# Editing a minibinder against a transglutaminase-like protein

The target is a transglutaminase-like domain-containing protein from Rhodobacterales.

Target sequence: MAVDPVQASLNGRFTYRPDRGESWRILTGEDPVEGDCEDYALTLIWLYEARSMLRFWWGLITLKYVLWHCTGPGGGGHVVVWCRGRGWTDNIQRKMVPNLPPTYRRRFPYILPTLLLKFGLRPLLSRR

Starting binder sequence: SSEETRRALALQARVSAPIARSMSPEGRRKFLDIVRDGAEEMGQDPEDAEAVEPFLRLLYSLA

Predicted starting complex, target first:
């Protein structure tokens, strides 16, 4: 099945760059963008919510989207997103899947306080 | 792990409850219904199922 147009657009312009400084960002540009697994997940949610920061946070608060920490296929720390009514995705799969492959080991969800600490104010400022 | 997930969701409930309390009675009910629907769908995974019930119980008791 084809990847939905929103995710396909992000996939076409996203290049994976590991970020050891742990800055979590929404990548707001329309040009090619670079980011880590969490940047992909955050940006995808934001795009699904029509680039609205209010809808973005509402989706996180109401568990429409849940980011999860896991051990990824390469054995390291990784972030995936569960999307209510759709499935799982990340920058590796680049499509919705009903279940994560067995090479992933889910650990715990990233809850709202953690997301606020890692990410909270920066995307609001960068949109300007 | 299931234990880490349960702890994480307990904190989520404690943060979400004041948001719910700030709403009108109808808004609070709608908010809690949406959260419950999400949590119950997440809890269809057996790995998560044990964490969802305590989360919802805590959230509803605090909201």
């Amino acid at each position: 099945m084809a990847v939905d147009p929103v995710q396909a657009s992000l996939n076409g312009r996203f290049t994976y760059r590991p970020d050891r400084g742990e800055s979590w960002r929404i990548l707001t540009g329309e040009d090619p963008v670079e980011g880590d697994c969490e940047d992909y997940a955050l940006t995808l949610i934001w795009l699904y919510e029509a680039r609205s920061m209010l809808r973005f946070w509402w989706g996180l608060i109401t568990l429409k989207y849940v980011l999860w920490h896991c051990t990824g296929p390469g054995g390291g720390g990784h972030v995936v997103v569960w999307c209510r009514g759709r499935g799982w995705t990340d920058n590796i799969q680049r499509k919705m899947v009903p279940n994560l492959p067995p090479t992933y080991r889910r650990r715990f969800p990233y809850i709202l306080p953690t997301l606020l600490l890692k990410f909270g104010l920066r995307p609001l400022l960068s949109r300007r | 792990s299931s234990e880490e997930t349960r702890r994480a969701l307990a904190l989520q409930a404690r943060v979400s409850a004041p948001i719910a309390r700030s709403m009108s009675p109808e808004g609070r009910r709608k908010f809690l219904d949406i959260v419950r629907d999400g949590a119950e769908e997440m809890g269809q995974d057996p790995e998560d199922a044990e964490a969802v019930e305590p989360f919802l119980r805590l959230l509803y008791s605090l909201a």

All structures and outcomes here are computed predictions, not measurements, and real binding may differ.

## S16L

Q: Is the S16L variant a stronger binder than the starting design?

A: Yes, it is predicted to be stronger. In the binder's first helix, S16 has no consistent contact with the target, whereas leucine just reaches target I61. Binder I19 loses its contact with that residue, so the benefit of the added nonpolar surface is only a tentative explanation. This variant becomes the baseline, the design that further edits build on and are compared with.

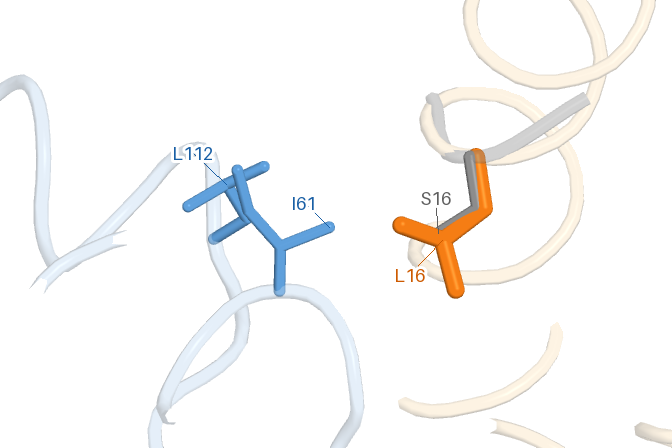
S16L beside target I61 and L112, with the old side chain gray, the new one orange and target residues blue. Each close-up shows one of several predicted models, with close polar atoms joined by dashes; the text counts only contacts that most of the models share.

## S1W

Q: Is S1W likely to be harmful to binding?

A: Yes, likely very harmful. S1, in the binder's opening loop, forms a backbone-to-backbone hydrogen bond with target R107. With tryptophan, the binder cannot be placed reliably. The bulky ring may obstruct that close approach. S1 stays.

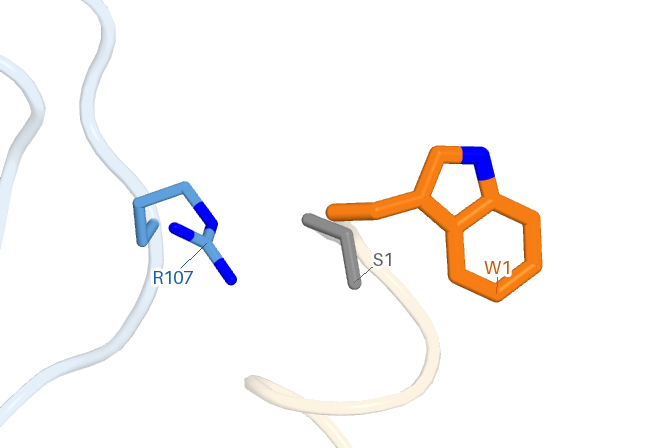
S1W near target R107.

## E41D

Q: What does E41D do to the binder's affinity for the target?

A: It sharply lowers the predicted affinity. From the second helix, binder E41 lies against target W82 and R84 and hydrogen bonds to the backbone of target G85. Aspartate keeps only the W82 contact, and binder M23 also leaves target W58. The charge is unchanged, so the shorter reach probably matters. E41 is kept.

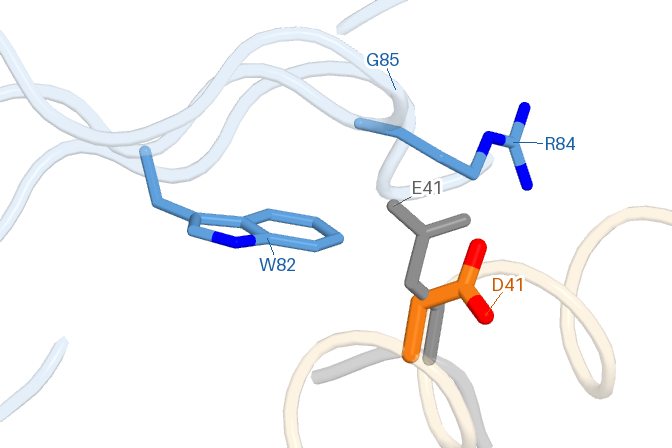
E41D with target W82, R84 and G85.

## F31L

Q: Is the F31L variant a stronger binder?

A: No, it is modelled as weaker. F31, in the binder's second helix, spans W58, I61 and T62 on a target helix. Leucine reaches only W58 and seems too small to cover the patch. Binder Q12 gains a hydrogen bond, but binder E4, T5 and M23 lose contacts. The baseline keeps F31.

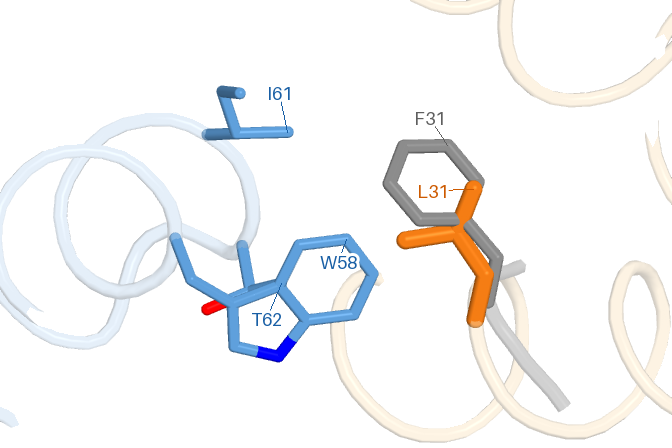
F31L with target W58, I61 and T62.

## D48A

Q: Is D48A likely to harm binding?

A: No, it is expected to be highly beneficial. Binder loop residue D48 touches target W68 and forms a salt bridge with target R106. Alanine keeps the former and gives up the latter. Binder M42 and D45 now meet target W88, with D45 hydrogen bonding to it, although binder M23 loses target W58. A small, neutral residue may let this acidic loop settle better. D48A joins S16L in the baseline.

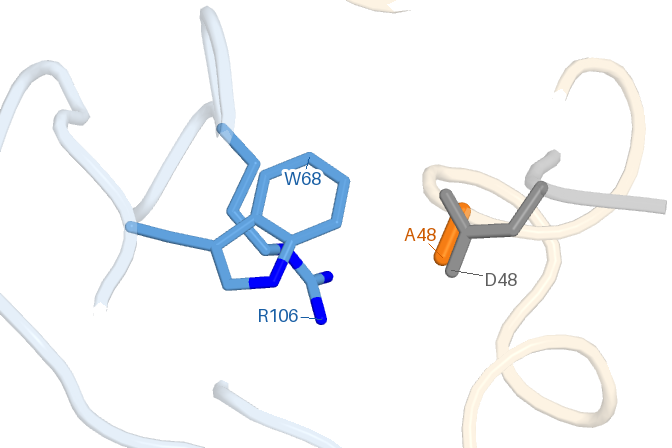
D48A with target W68 and R106.

## L9E

Q: What does L9E do to affinity?

A: It greatly lowers the computed affinity. L9, in the binder's first helix, rests on target P109, while glutamate only grazes target I111. Binder A8, L11 and Q12 gain contacts, but binder S1 and E4 lose their hold around target R107 and F108. A charge probably suits this nonpolar surface poorly. L9 stays.

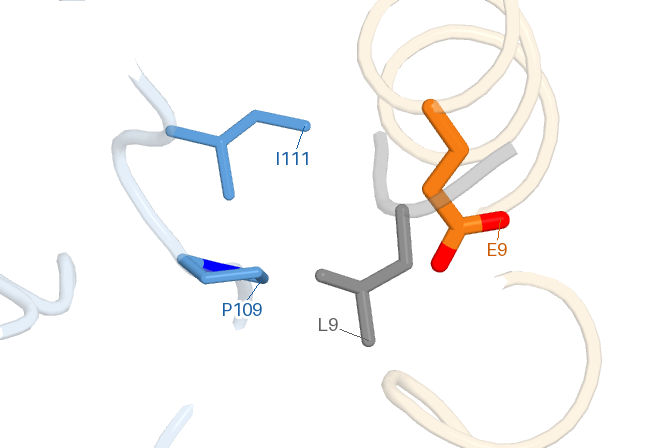
L9E with target P109 and I111.

## A8M

Q: Is the A8M variant a stronger binder?

A: No, it is predicted to bind about as well. Binder A8, in the first helix, touches target P109, and methionine extends to target I111 too. Meanwhile, binder E4 loses its salt bridge with target R107, which may cancel the gain. This step leaves the baseline unchanged.

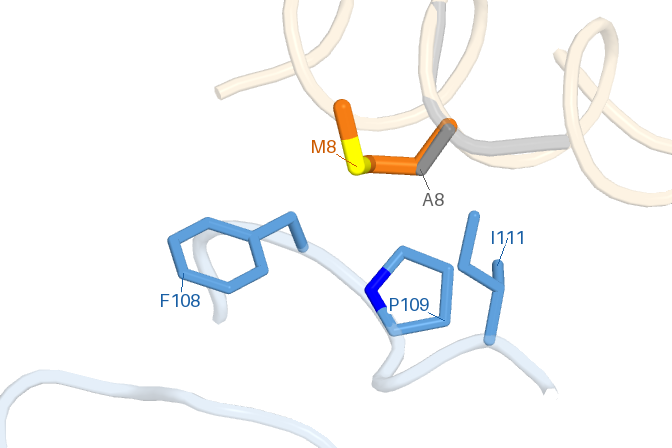
A8M with target F108, P109 and I111.

## T5V

Q: Is T5V likely to be harmful to binding?

A: Yes, the predicted harm is large. T5, in the binder's first helix, nestles against target W68 and P109 and hydrogen bonds to the backbone of target R107. Valine has nearly the same shape and preserves the packing, but it has no hydroxyl and the bond disappears. That points to the hydroxyl as the important feature. T5 is retained.

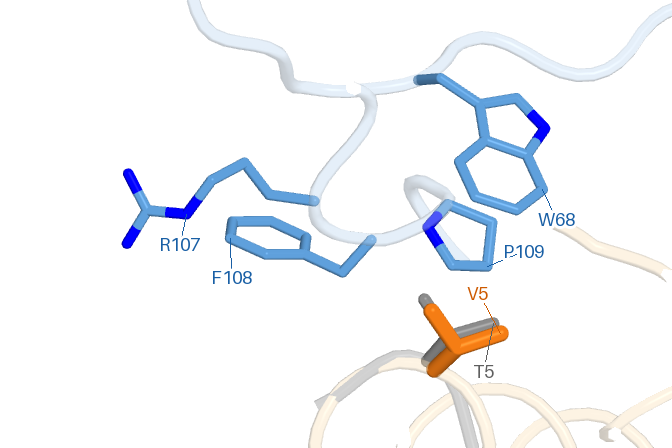
T5V with target W68, R107, F108 and P109.

## E4W

Q: What does E4W do to the binder's affinity?

A: It lowers the modelled affinity. Binder E4, early in the first helix, touches target F108 and forms a salt bridge with target R107. Tryptophan still meets F108, but its ring apparently cannot make up for the lost charge pairing. E4 stays.

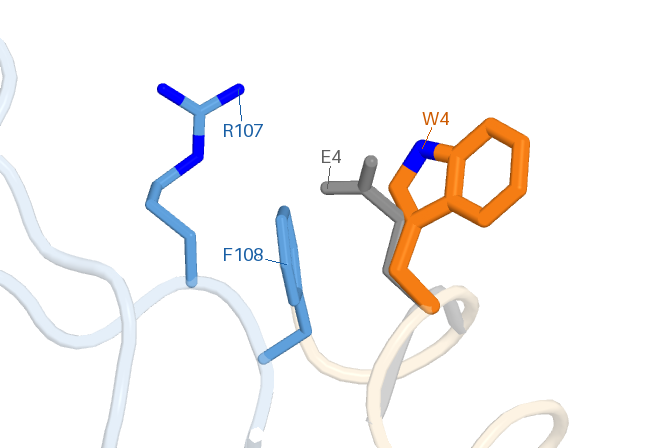
E4W with target R107 and F108.

## M42V

Q: Is the M42V variant a stronger binder?

A: No, it is predicted to be far weaker. From the second helix, binder M42 reaches target strand residues V66, W68, W82 and W88. Valine meets only target V66 and P109, and the binder shifts: its A8 and L9 gain contacts while its S1 and E4 lose theirs. A short, branched side chain probably cannot fill the space that flexible methionine does. M42 is kept.

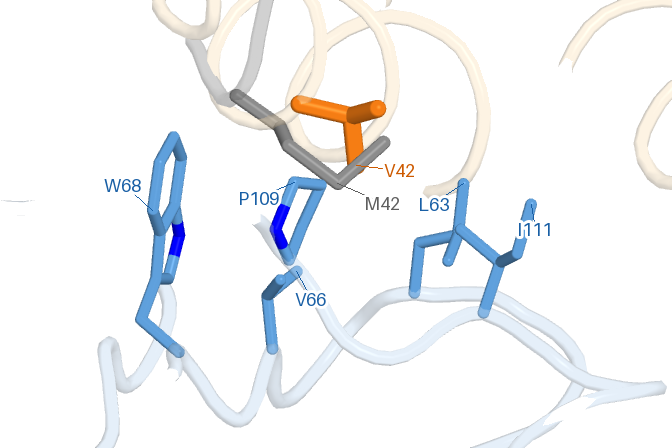
M42V with target L63, V66, W68, P109 and I111, the baseline overlaid on the variant's pose.

## Q12V

Q: Is Q12V likely to harm binding?

A: Yes, it is expected to do severe harm. Binder Q12, in the first helix, lies along target I111 and hydrogen bonds to the backbone of target L112. The variant has no dependable placement to inspect, but valine's side chain cannot make that bond, which is a plausible cause. Q12 remains.

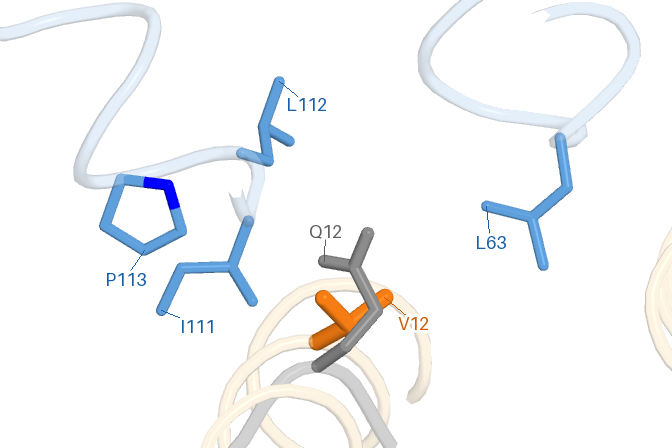
Q12V with target L63, I111, L112 and P113.

## G38Y

Q: What does G38Y do to affinity?

A: It lowers the predicted affinity steeply. G38, in the binder's second helix, only brushes target L63, W82 and R84. With tyrosine, the binder's position on the target becomes uncertain, perhaps because the ring is too large for the gap. The baseline is unchanged.

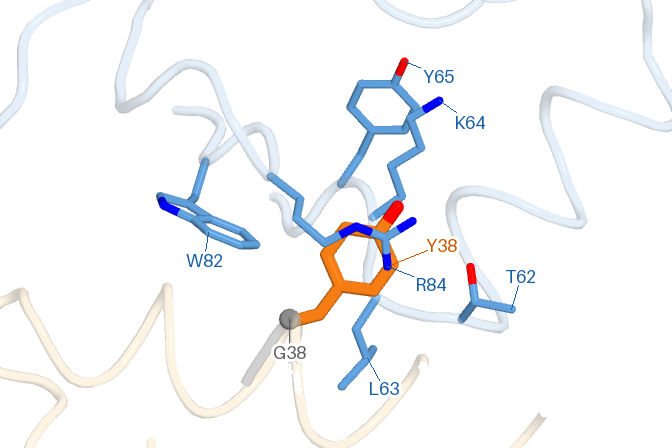
G38Y overlaid on the baseline's pose, near target T62, L63, W82 and R84.

## T5Y

Q: Is the T5Y variant a stronger binder?

A: No, it is computed to be much weaker. Tyrosine keeps threonine's contacts with target W68 and P109 but loses the hydrogen bond to the backbone of target R107, as does binder S1. Its hydroxyl probably sits too far out to stand in for threonine's. T5 stays.

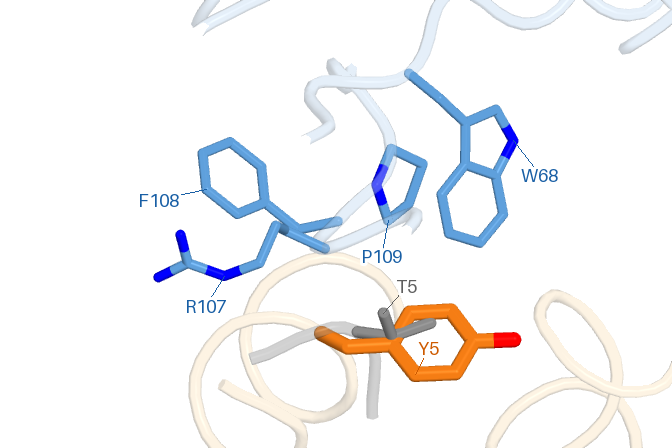
T5Y with target W68, R107, F108 and P109.

## F31Y

Q: Is F31Y likely to be harmful to binding?

A: No, it is predicted to be neutral. Tyrosine covers target W58, I61 and T62 as phenylalanine does and adds a hydrogen bond to the I61 backbone. Binder I19 and M23 also gain contacts. Why these additions bring no benefit is unclear, but comparison with F31L suggests that the aromatic ring is what counts. The baseline keeps F31.

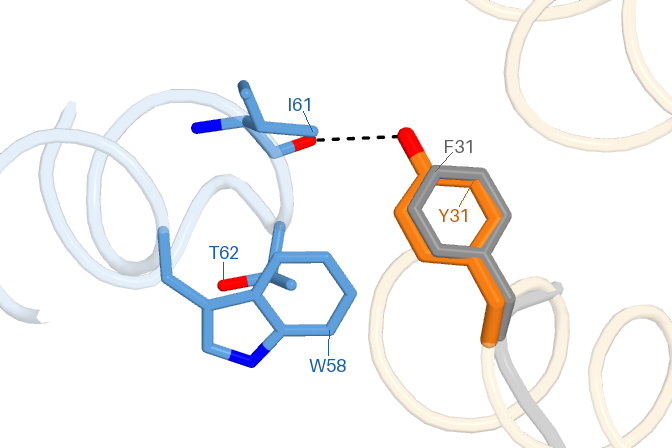
F31Y with target W58, I61 and T62.

## T5W

Q: What does T5W do to the binder's affinity?

A: It drastically lowers the expected affinity. Where threonine fits against target W68 and P109 and bonds to target R107, tryptophan yields no trustworthy bound arrangement. Like valine and tyrosine, it lacks a hydroxyl close to the backbone, and its bulk may add to the problem. T5 is kept.

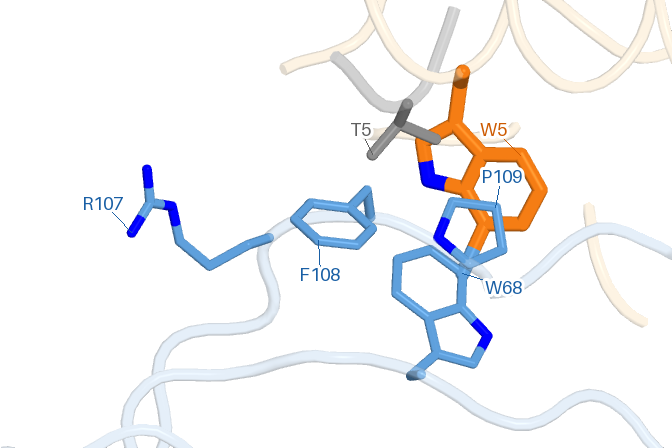
T5W with target W68, R107, F108 and P109.

## I34Q

Q: Is the I34Q variant a stronger binder?

A: No, it is modelled as binding about equally well. Binder I34, in the second helix, leans on target T62. Glutamine does too, adding a hydrogen bond to target W58 and a backbone hydrogen bond with target R84. These may only repay the cost of taking polar groups out of water. I34 remains.

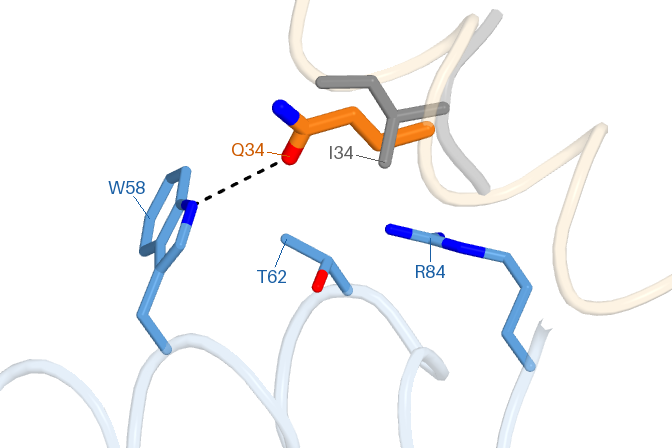
I34Q with target W58, T62 and R84.

## G38N

Q: Is G38N likely to harm binding?

A: No, it is predicted to be beneficial. Where glycine makes only glancing contact, asparagine settles against target L63 and R84 and hydrogen bonds to the backbone of target T62. A compact polar side chain seems to fill a gap that cannot take tyrosine. G38N is carried into the baseline.

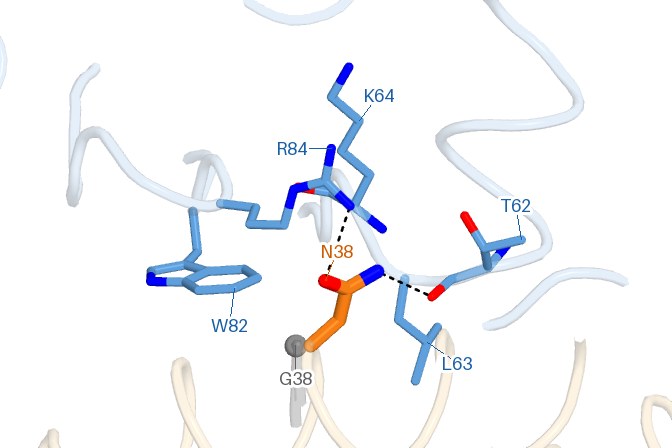
G38N with target T62, L63, K64, W82 and R84.

## I34Y

Q: What does I34Y do to affinity?

A: Nothing meaningful; predicted affinity holds steady. Tyrosine keeps isoleucine's contact with target T62 and also touches and hydrogen bonds to target R84. Binder L11 and Q12 gain contacts, but binder F31 loses target I61 and T62, and binder V35 loses target L63. Gains and losses may balance in this step, and I34 stays.

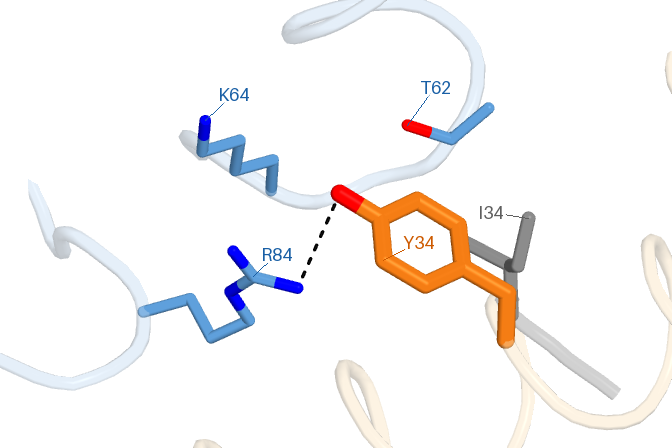
I34Y with target T62, K64 and R84.

## S16L, D48A and G38N together

The best design of the series carries S16L, D48A and G38N and is predicted to bind far more strongly than the start, with a confidently modelled interface.

Final binder sequence: SSEETRRALALQARVLAPIARSMSPEGRRKFLDIVRDNAEEMGQDPEAAEAVEPFLRLLYSLA

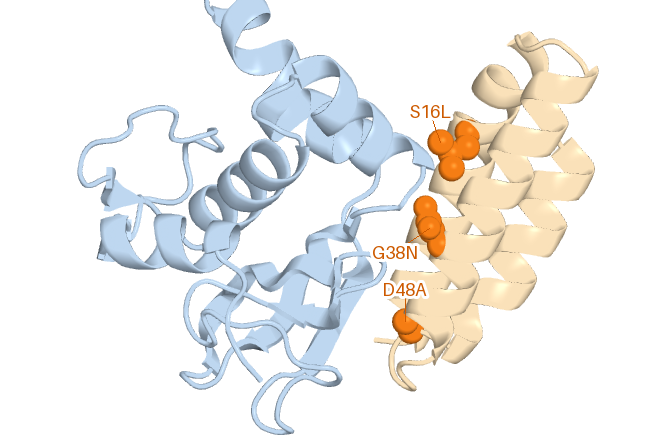
The final complex, with the target pale blue, the binder pale orange and the side chains changed by S16L, D48A and G38N as orange spheres.

## What this target wants from a binder

The predictions favor nonpolar packing combined with well-placed hydrogen bonds to the target's backbone. In the binder's first helix, that means threonine at 5 for target R107 and glutamine at 12 for target L112. Serine at 1 and glutamate at 4 also engage R107, while leucines at 9 and 16 cover target P109 and I61.

In the second helix, they favor an aromatic ring at 31 across target W58, I61 and T62, and a compact asparagine at 38 for the T62 backbone. Position 41 appears to need glutamate's length to reach target G85, and position 42 a long nonpolar side chain for target V66, W68 and W82. In the following loop, alanine is preferred to aspartate at 48, leaving binder D45 and E47 to pair with target R106.

Binder positions 8 and 34 tolerate the replacements tried, though their extra contacts bring no predicted gain. The predictions argue against large rings at 1, 4, 5 and 38, a negative charge at 9, smaller side chains at 12, 31, 41 and 42, and removal of the hydroxyl at 5.